Q: What surface of the target does the binder cover?

A: The target is a bacterial cytoplasmic protein. The helical binder covers a hydrophobic patch formed by its helices and an adjoining loop, with charged residues around the rim.

Q: Here is the target: MEKTVLFAFRGDPLCFVHVLLNALDLKRRGQEGLIVLEGESVKLVGPMSESGHFLNPLYKKAKEAGLIYGACKACATKLDALAPIEKEGIPLVGDMANHPSMGAFIEKGYKIITF

And the 94-residue starting binder: NKSREEIKREMKRVMEEAVRELKKGAKEFRKKYGPKRKKELVKKVRELAQELKKTFNDKFAEYLDIDEELLETLMEEHKKLDKEVEKIIKELKN

Structure prediction before any mutation:
């Protein structure tokens, strides 16, 4: 089974829609497509969790499918996004100086795609 | 099954109805709360808009991860309601 992790850095919802679409598409194809929230994208969790946000249906599908691996611990702290991330049950990841390690995913055989 | 163009037309029709419902609800809130409770009026208008967007999202959710044109159309329709919300709120400040 092909394994891909999608690192999302930008806080633009119009960019993040592609992260959600690709993760769901990978799953539909019988592959693993995990999402790591990095940088400004950690700020999207609060808004996307609200039922009226235009990304909410895709976000819910990805979350319910277990595709949201985690969020950067350092970025979530710095950008004041901890509360929404914890409320949504998204793990905080900080195995590389409080940031998610791409190298750890590479060692496990993941392809890395950044957005 | 419905074609992409039929679904786009339905999205536009449903959003037009949502805009009409928002305008109607805003008039009723003005009657209920009067001009002295502007913060409550704004809050109720925003709450109604969120409910209308949720209903809209739920109706079309099944198409969004398989058809990018329908997702783009949904995003455009959301902007129509958002613009109307801002127009109503601006009028409430006057």
């Amino acid at each position: 089974m092909e394994k891909t992790v999608l690192f999302a850095f930008r806080g633009d919802p119009l960019c993040f829609v592609h992260v959600l679409l690709n993760a769901l598409d990978l799953k539909r194809r019988g592959q693993e497509g995990l999402i790591v929230l990095e940088g400004e994208s950690v700020k999207l969790v609060g808004p996307m969790s609200e039922s009226g946000h235009f990304l909410n249906p895709l976000y819910k599908k990805a979350k319910e499918a277990g595709l949201i691996y985690g969020a950067c611990k350092a970025c979530a702290t710095k950008l004041d996004a901890l509360a929404p991330i914890e409320k949504e049950g998204i793990p905080l990841v900080g195995d590389m100086a409080n940031h998610p390690s791409m190298g750890a995913f590479i060692e496990k055989g993941y392809k890395i795609i950044t957005f | 099954n419905k074609s992409r163009e039929e679904i786009k037309r339905e999205m536009k029709r449903v959003m037009e109805e949502a805009v009409r419902e928002l305008k109607k609800g805003a008039k009723e809130f003005r009657k209920k709360y009067g001009p002295k409770r502007k913060k409550e009026l704004v809050k109720k208008v925003r709450e109604l808009a969120q409910e209308l967007k949720k209903t809209f999202n739920d109706k079309f959710a099944e198409y969004l991860d398989i058809d990018e044109e329908l997702l783009e159309t949904l995003m455009e329709e959301h902007k129509k309601l958002d613009k109307e919300v801002e127009k109503i709120i601006k009028e409430l400040k006057n």

How do they meet?

A: The binder's second helix runs along the target's Ser51 to Pro57, and its third covers the target's Leu14, Val17, Leu21, Phe54 and Leu58. Between those helices, binder Asp65 reaches the target's Arg28 and Lys61. All structures and binding outcomes here are computed, not measured.

Q: Will the target be bound less tightly after the binder edits L64M and L74T?

A: No, about equally tightly, by prediction. Met64 in the second helix still rests on the target's Pro57, and Thr74 in the third on its Phe54. Binder His78 gains a hydrogen bond to the backbone of target Gly52, but the starting design stays.

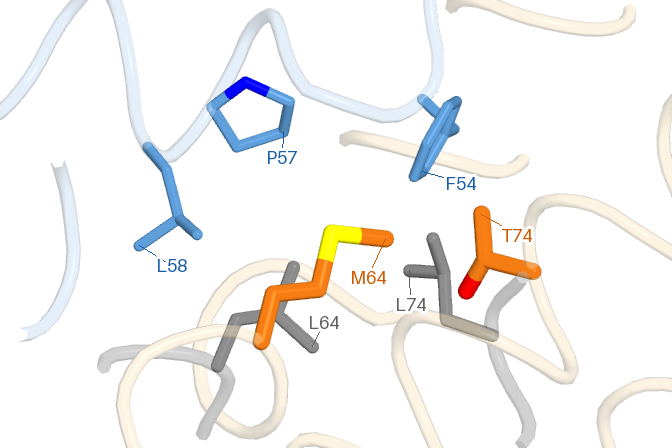
L64M and L74T beside target Phe54, Pro57 and Leu58, with old side chains gray, new ones orange and target residues blue, as in all close-ups. Dashes in these pictures mark polar contacts in a single prediction; only those that persist from model to model count as bonds in the text.

Q: Up, down or flat: binding after K54N with L64F?

A: Down, as modelled. The original Lys54 and Leu64 lie against the target's Ser51 and Pro57, respectively. The variant has no reliable pose, so neither edit can be singled out.

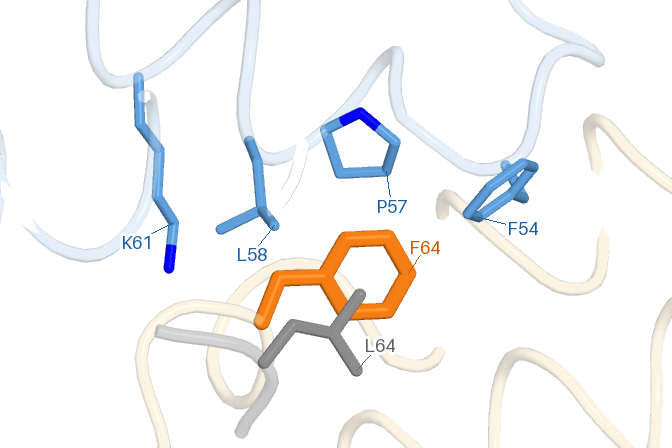
L64F near target Phe54, Pro57, Leu58 and Lys61.

Q: Would D65Q outcompete the best design so far?

A: No, it is predicted to lose. Binder Asp65 forms salt bridges with the target's Arg28 and Lys61. Neutral glutamine cannot, which may explain why the variant's placement becomes uncertain.

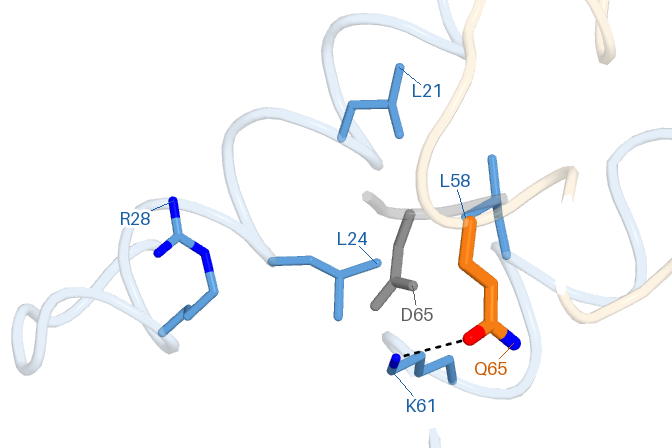
D65Q among target Leu24, Arg28 and Lys61.

Q: Suppose M75K is introduced. What happens to binding?

A: Predicted binding decreases sharply, with no dependable pose. Met75, in the binder's third helix, nestles against the target's Leu14 and Phe54. Burying a charge between those oily side chains is probably costly.

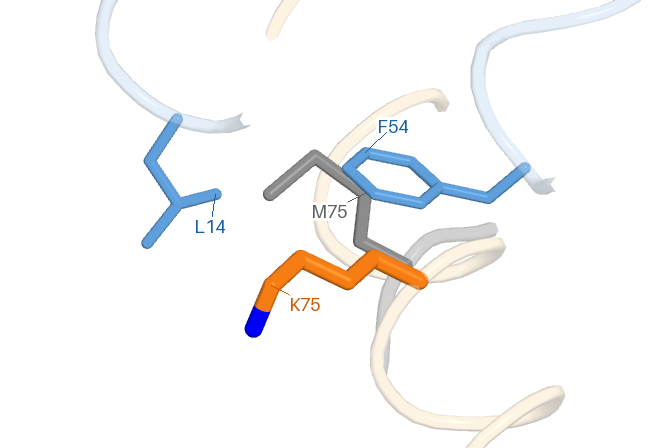
M75K beside target Leu14 and Phe54.

Q: Is it correct to say that D65E, L71Y and M75L together outperform the best design so far?

A: No, they underperform in the prediction. Glutamate keeps Asp65's charge but is longer, tyrosine brings bulk and a hydroxyl where Leu71 meets the target's Val17, Leu21 and Leu58, and leucine reshapes position 75. With the pose unresolved, any of them could be responsible.

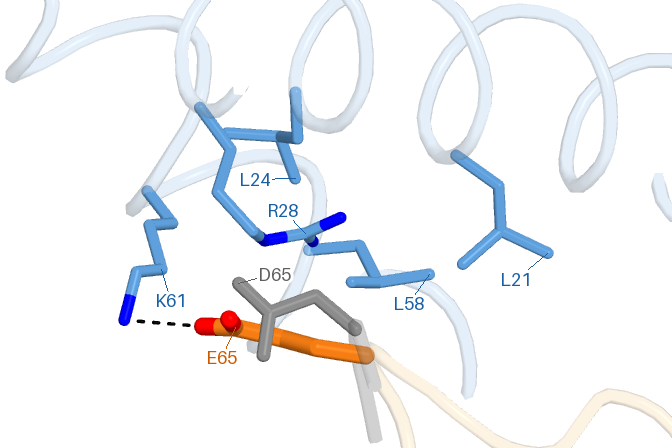
D65E near target Leu24, Arg28 and Lys61.

Q: Will the target be bound less tightly after N57E and E68R?

A: Yes, far less tightly, as computed, and the pose is uncertain. Binder Asn57, in the second helix, hydrogen-bonds to the backbone of target Ser51 and His53, while binder Glu68 has no lasting contact. Glutamate lacks asparagine's hydrogen-bond donor, a plausible cause, though the pair does not isolate it.

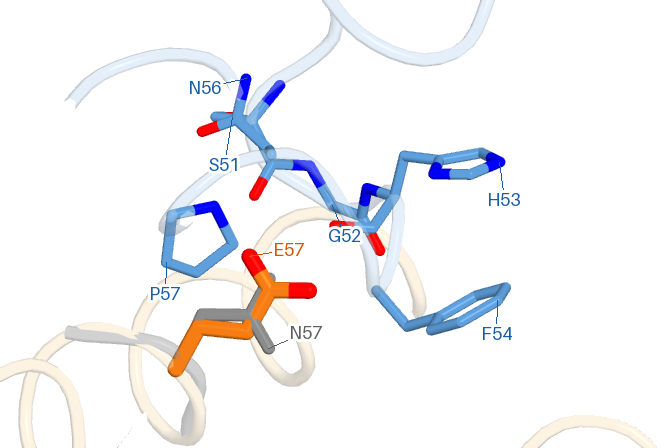
N57E, laid onto the earlier design's pose, by target Ser51, His53 and Pro57.

Q: Is binding up, down or flat after K54P?

A: Flat, by prediction, so the edit is not kept. Binder Lys54 leans on target Ser51, and proline touches both Ser51 and Gly52. The lysine's charge appears dispensable.

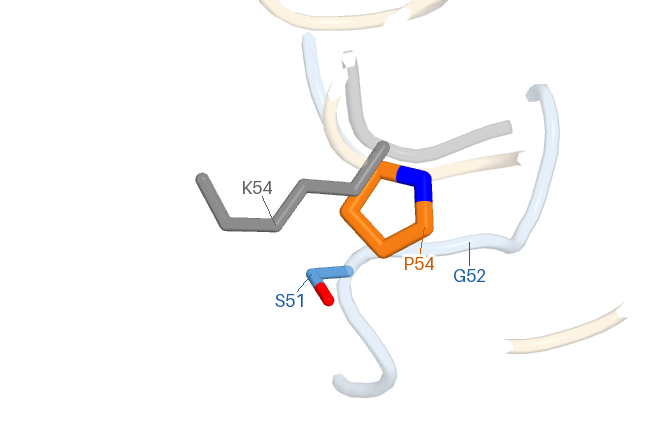
K54P against target Ser51 and Gly52.

Q: Would a variant with K53M, M75F and H78L win the competition for the target?

A: No, it is expected to lose. Binder Lys53 lies on target Gly52, while Met75 and His78 both meet target Phe54. All three replacements are hydrophobic, yet no convincing pose emerges, so oiliness alone seems insufficient.

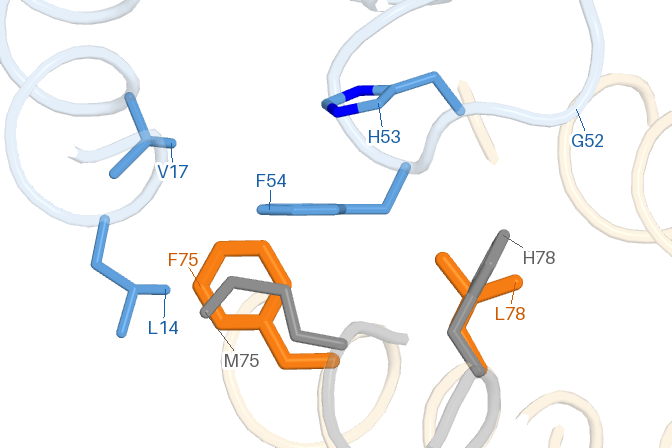
M75F and H78L, laid onto the earlier design's pose, around target Leu14 and Phe54.

Q: What happens to binding with Q50N and L81F?

A: Predicted binding increases, making this the best design so far. Gln50, in the second helix, only grazes the target's Glu50 and Gly52, whereas the shorter asparagine hydrogen-bonds to the Gly52 backbone. Binder position 81 makes no lasting contact either way. The new bond is the likelier cause, but both edits carry forward.

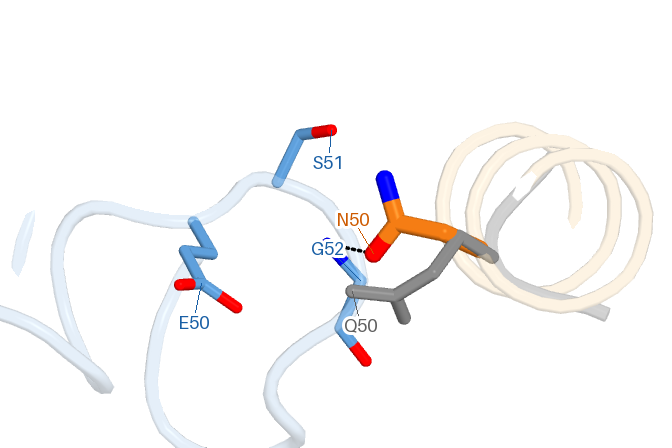
Q50N beside target Glu50, Ser51 and Gly52.

Q: Is it fair to say that K54G outperforms that design?

A: Yes, by a wide predicted margin, and it is kept. Where binder Lys54 presses on target Ser51, glycine just brushes Ser51 and Gly52, and binder Asp58 gains a salt bridge to target Lys60. Glycine usually destabilizes helices, but here losing the side chain may let the helix settle against the loop, as proline presumably cannot.

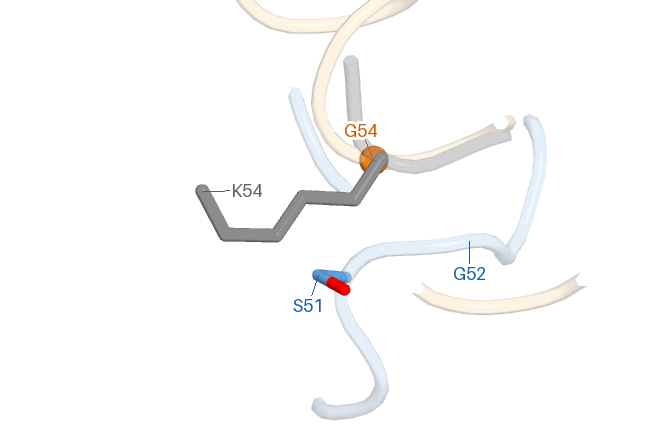
K54G opposite target Ser51 and Gly52.

Q: Will the target be held less tightly after L74I and M75L?

A: Yes, less tightly, in the prediction. Binder position 74 still only skims target Phe54, and Leu75 adds target Leu14 to its Phe54 contact. However, binder Asp65 loses its salt bridge to target Arg28 and its contact with Leu24, and binder Ala61 its backbone hydrogen bond to target Lys61. Those losses may outweigh the added packing.

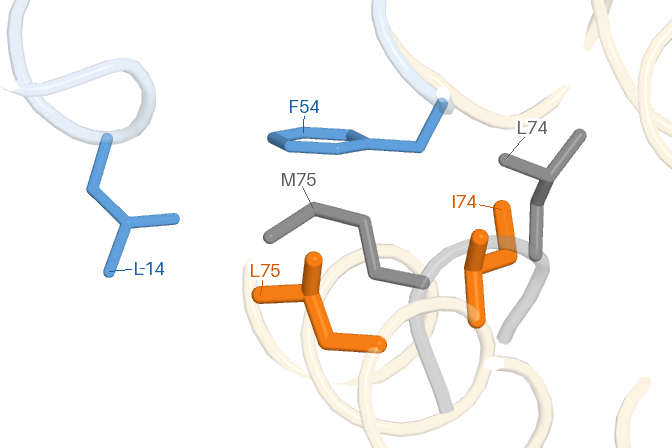
M75L and L74I by target Leu14 and Phe54.

Q: Up, down or flat with N50D, K53E and M75V?

A: Far down, as modelled. Binder Asp50 keeps the hydrogen bonds to target Ser51 and Gly52, but puts a negative charge near target Glu50. Glu53 and Val75 retain their contacts, while binder Asp65 and Leu71 leave target Leu24 and Leu58, respectively. Repulsion plausibly contributes, though the edits are not separated.

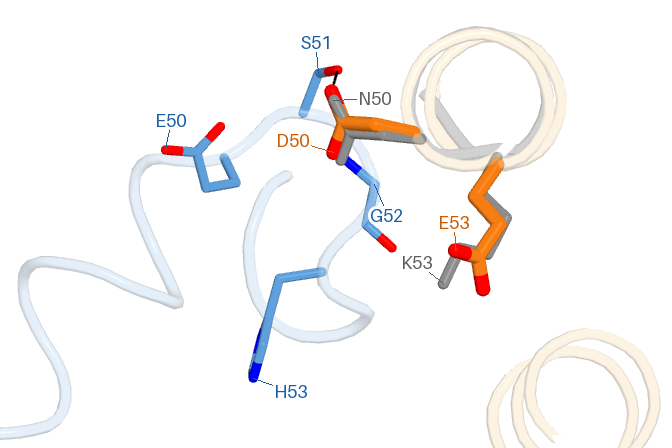
N50D and K53E along target Glu50, Ser51 and Gly52.

Q: Would N57S outcompete the best design so far?

A: No, it is predicted to lose heavily. Serine still touches target Pro57, but both backbone hydrogen bonds, to Ser51 and His53, vanish, and binder Leu64 slips off target Leu58. Serine is probably too short to replace the amide. With the earlier glutamate variant, this suggests that asparagine's reach and bonding pattern both matter.

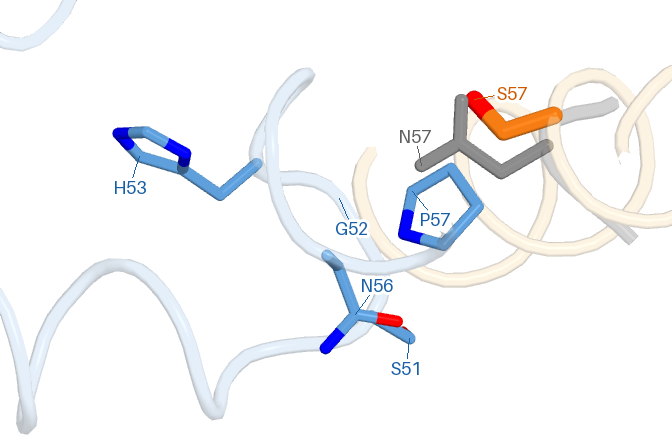
N57S facing target Ser51, His53 and Pro57.

Q: Say D65Y and I66F go into the binder's loop. What happens?

A: Predicted binding decreases steeply. Tyr65 lies against the target's Leu21, Leu58 and Lys61, but forfeits both salt bridges, and binder Leu71 loses those same two leucines. Phe66 gives up a faint contact with target Arg28. The ring seems to displace existing packing while leaving the positive rim without a partner.

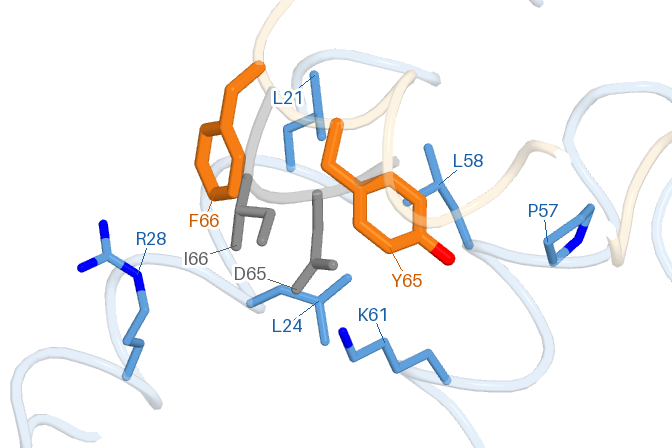
D65Y and I66F near target Leu21, Arg28, Leu58 and Lys61.

Q: Is it correct that K53T, D58W and A61D together outperform the best design so far?

A: No, they are computed to underperform badly. In the second helix, Thr53 adds a hydrogen bond to the backbone of target Gly52, but Trp58 drops the salt bridge to target Lys60, and Asp61 loses Ala61's backbone hydrogen bond to target Lys61. Packing by binder Leu64 and Asp65 also thins. One new bond apparently cannot repay all that.

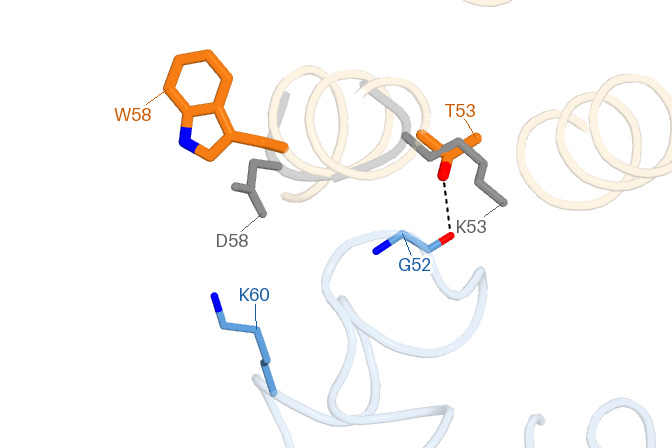
K53T and D58W with target Gly52 and Lys60.

Q: Will the target be bound less tightly after M75I alone?

A: No, about as tightly, by prediction, so the best design so far stands. Isoleucine keeps methionine's contact with target Phe54 and also reaches Leu14, apparently an even exchange between similarly sized hydrophobic residues.

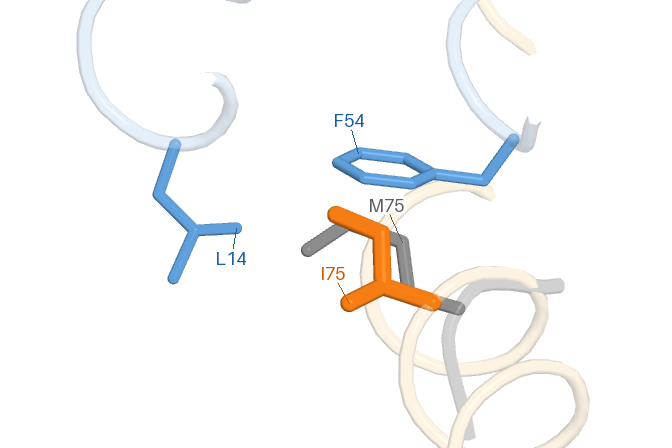
M75I between target Leu14 and Phe54.

Q: Up, down or flat for R46K, L74F and M75I together?

A: Up, as modelled, and all three carry forward. Binder Leu74 hardly reaches target Phe54, whereas Phe74 sits against it, as does Ile75. The gain comes despite binder Asp58 losing its bridge to target Lys60 and binder Leu71 leaving target Leu58. Since M75I alone is neutral and binder position 46 has no lasting contact, aromatic packing is the likeliest explanation, though it is not isolated.

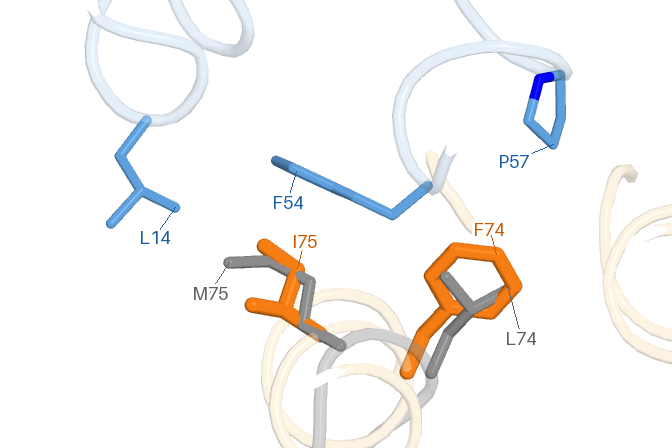
M75I and L74F around target Leu14, Phe54 and Pro57.

Q: Would L64M outcompete that design?

A: No, it is expected to lose. Methionine touches target Pro57 and Leu58 just as leucine does, but neighboring binder Asp65 comes off target Leu24. The same edit with L74T is neutral in the starting design, so its cost may depend on the surroundings.

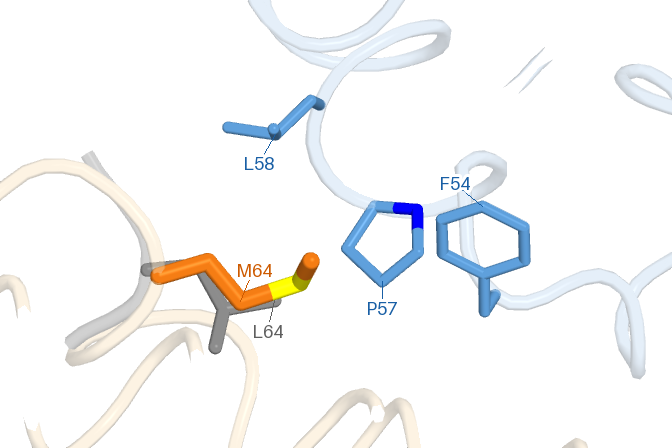
L64M against target Pro57 and Leu58.

Q: What happens to binding with F29L and K93E?

A: Predicted binding stays put, and neither is kept. These positions, in the binder's first and third helices, make no lasting contact with the target before or after, which fits the unchanged outcome.

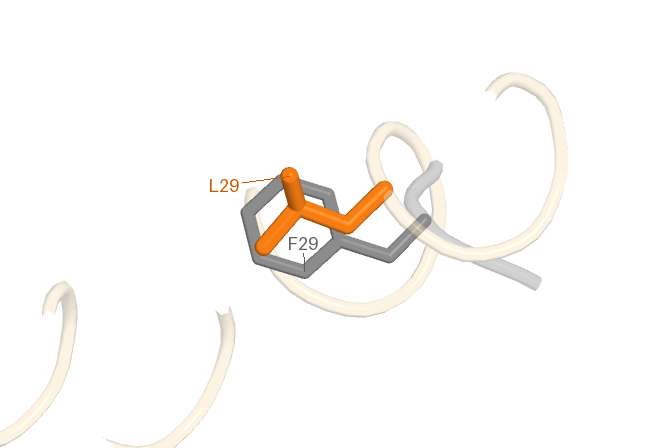
F29L, with no target residue close enough to be drawn.

Q: Which design is best overall?

A: The one carrying R46K, Q50N, K54G, L74F, M75I and L81F. Its modelled interface is confident, and its predicted binding is far better than the starting design's.

Its sequence is: NKSREEIKREMKRVMEEAVRELKKGAKEFRKKYGPKRKKELVKKVKELANELKGTFNDKFAEYLDIDEELLETFIEEHKKFDKEVEKIIKELKN

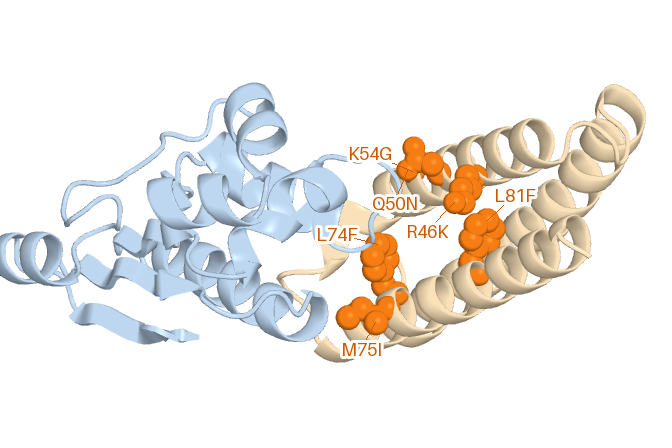
The final complex, with the target pale blue, the binder pale orange and side chains that differ from the start as orange spheres.

Q: What does this target want from a binder?

A: Along the target's Ser51 to His53 loop, the predictions favor neutral amides and room to approach: binder Asn57 and Asn50 for hydrogen bonds, and glycine at 54. At the positive rim they favor binder Asp65, paired with target Arg28 and Lys61.

On the hydrophobic patch, they favor binder Ala61 and Leu64 over target Pro57, and Leu71 on target Leu21. Around target Phe54 they favor binder Phe74 and His78, with isoleucine or methionine at 75.

They disfavor lysine at binder position 75, shortening Asn57 and removing Asp65's charge. Less certainly, they disfavor acids near target Glu50, and extra packing that dislodges the binder's existing polar contacts.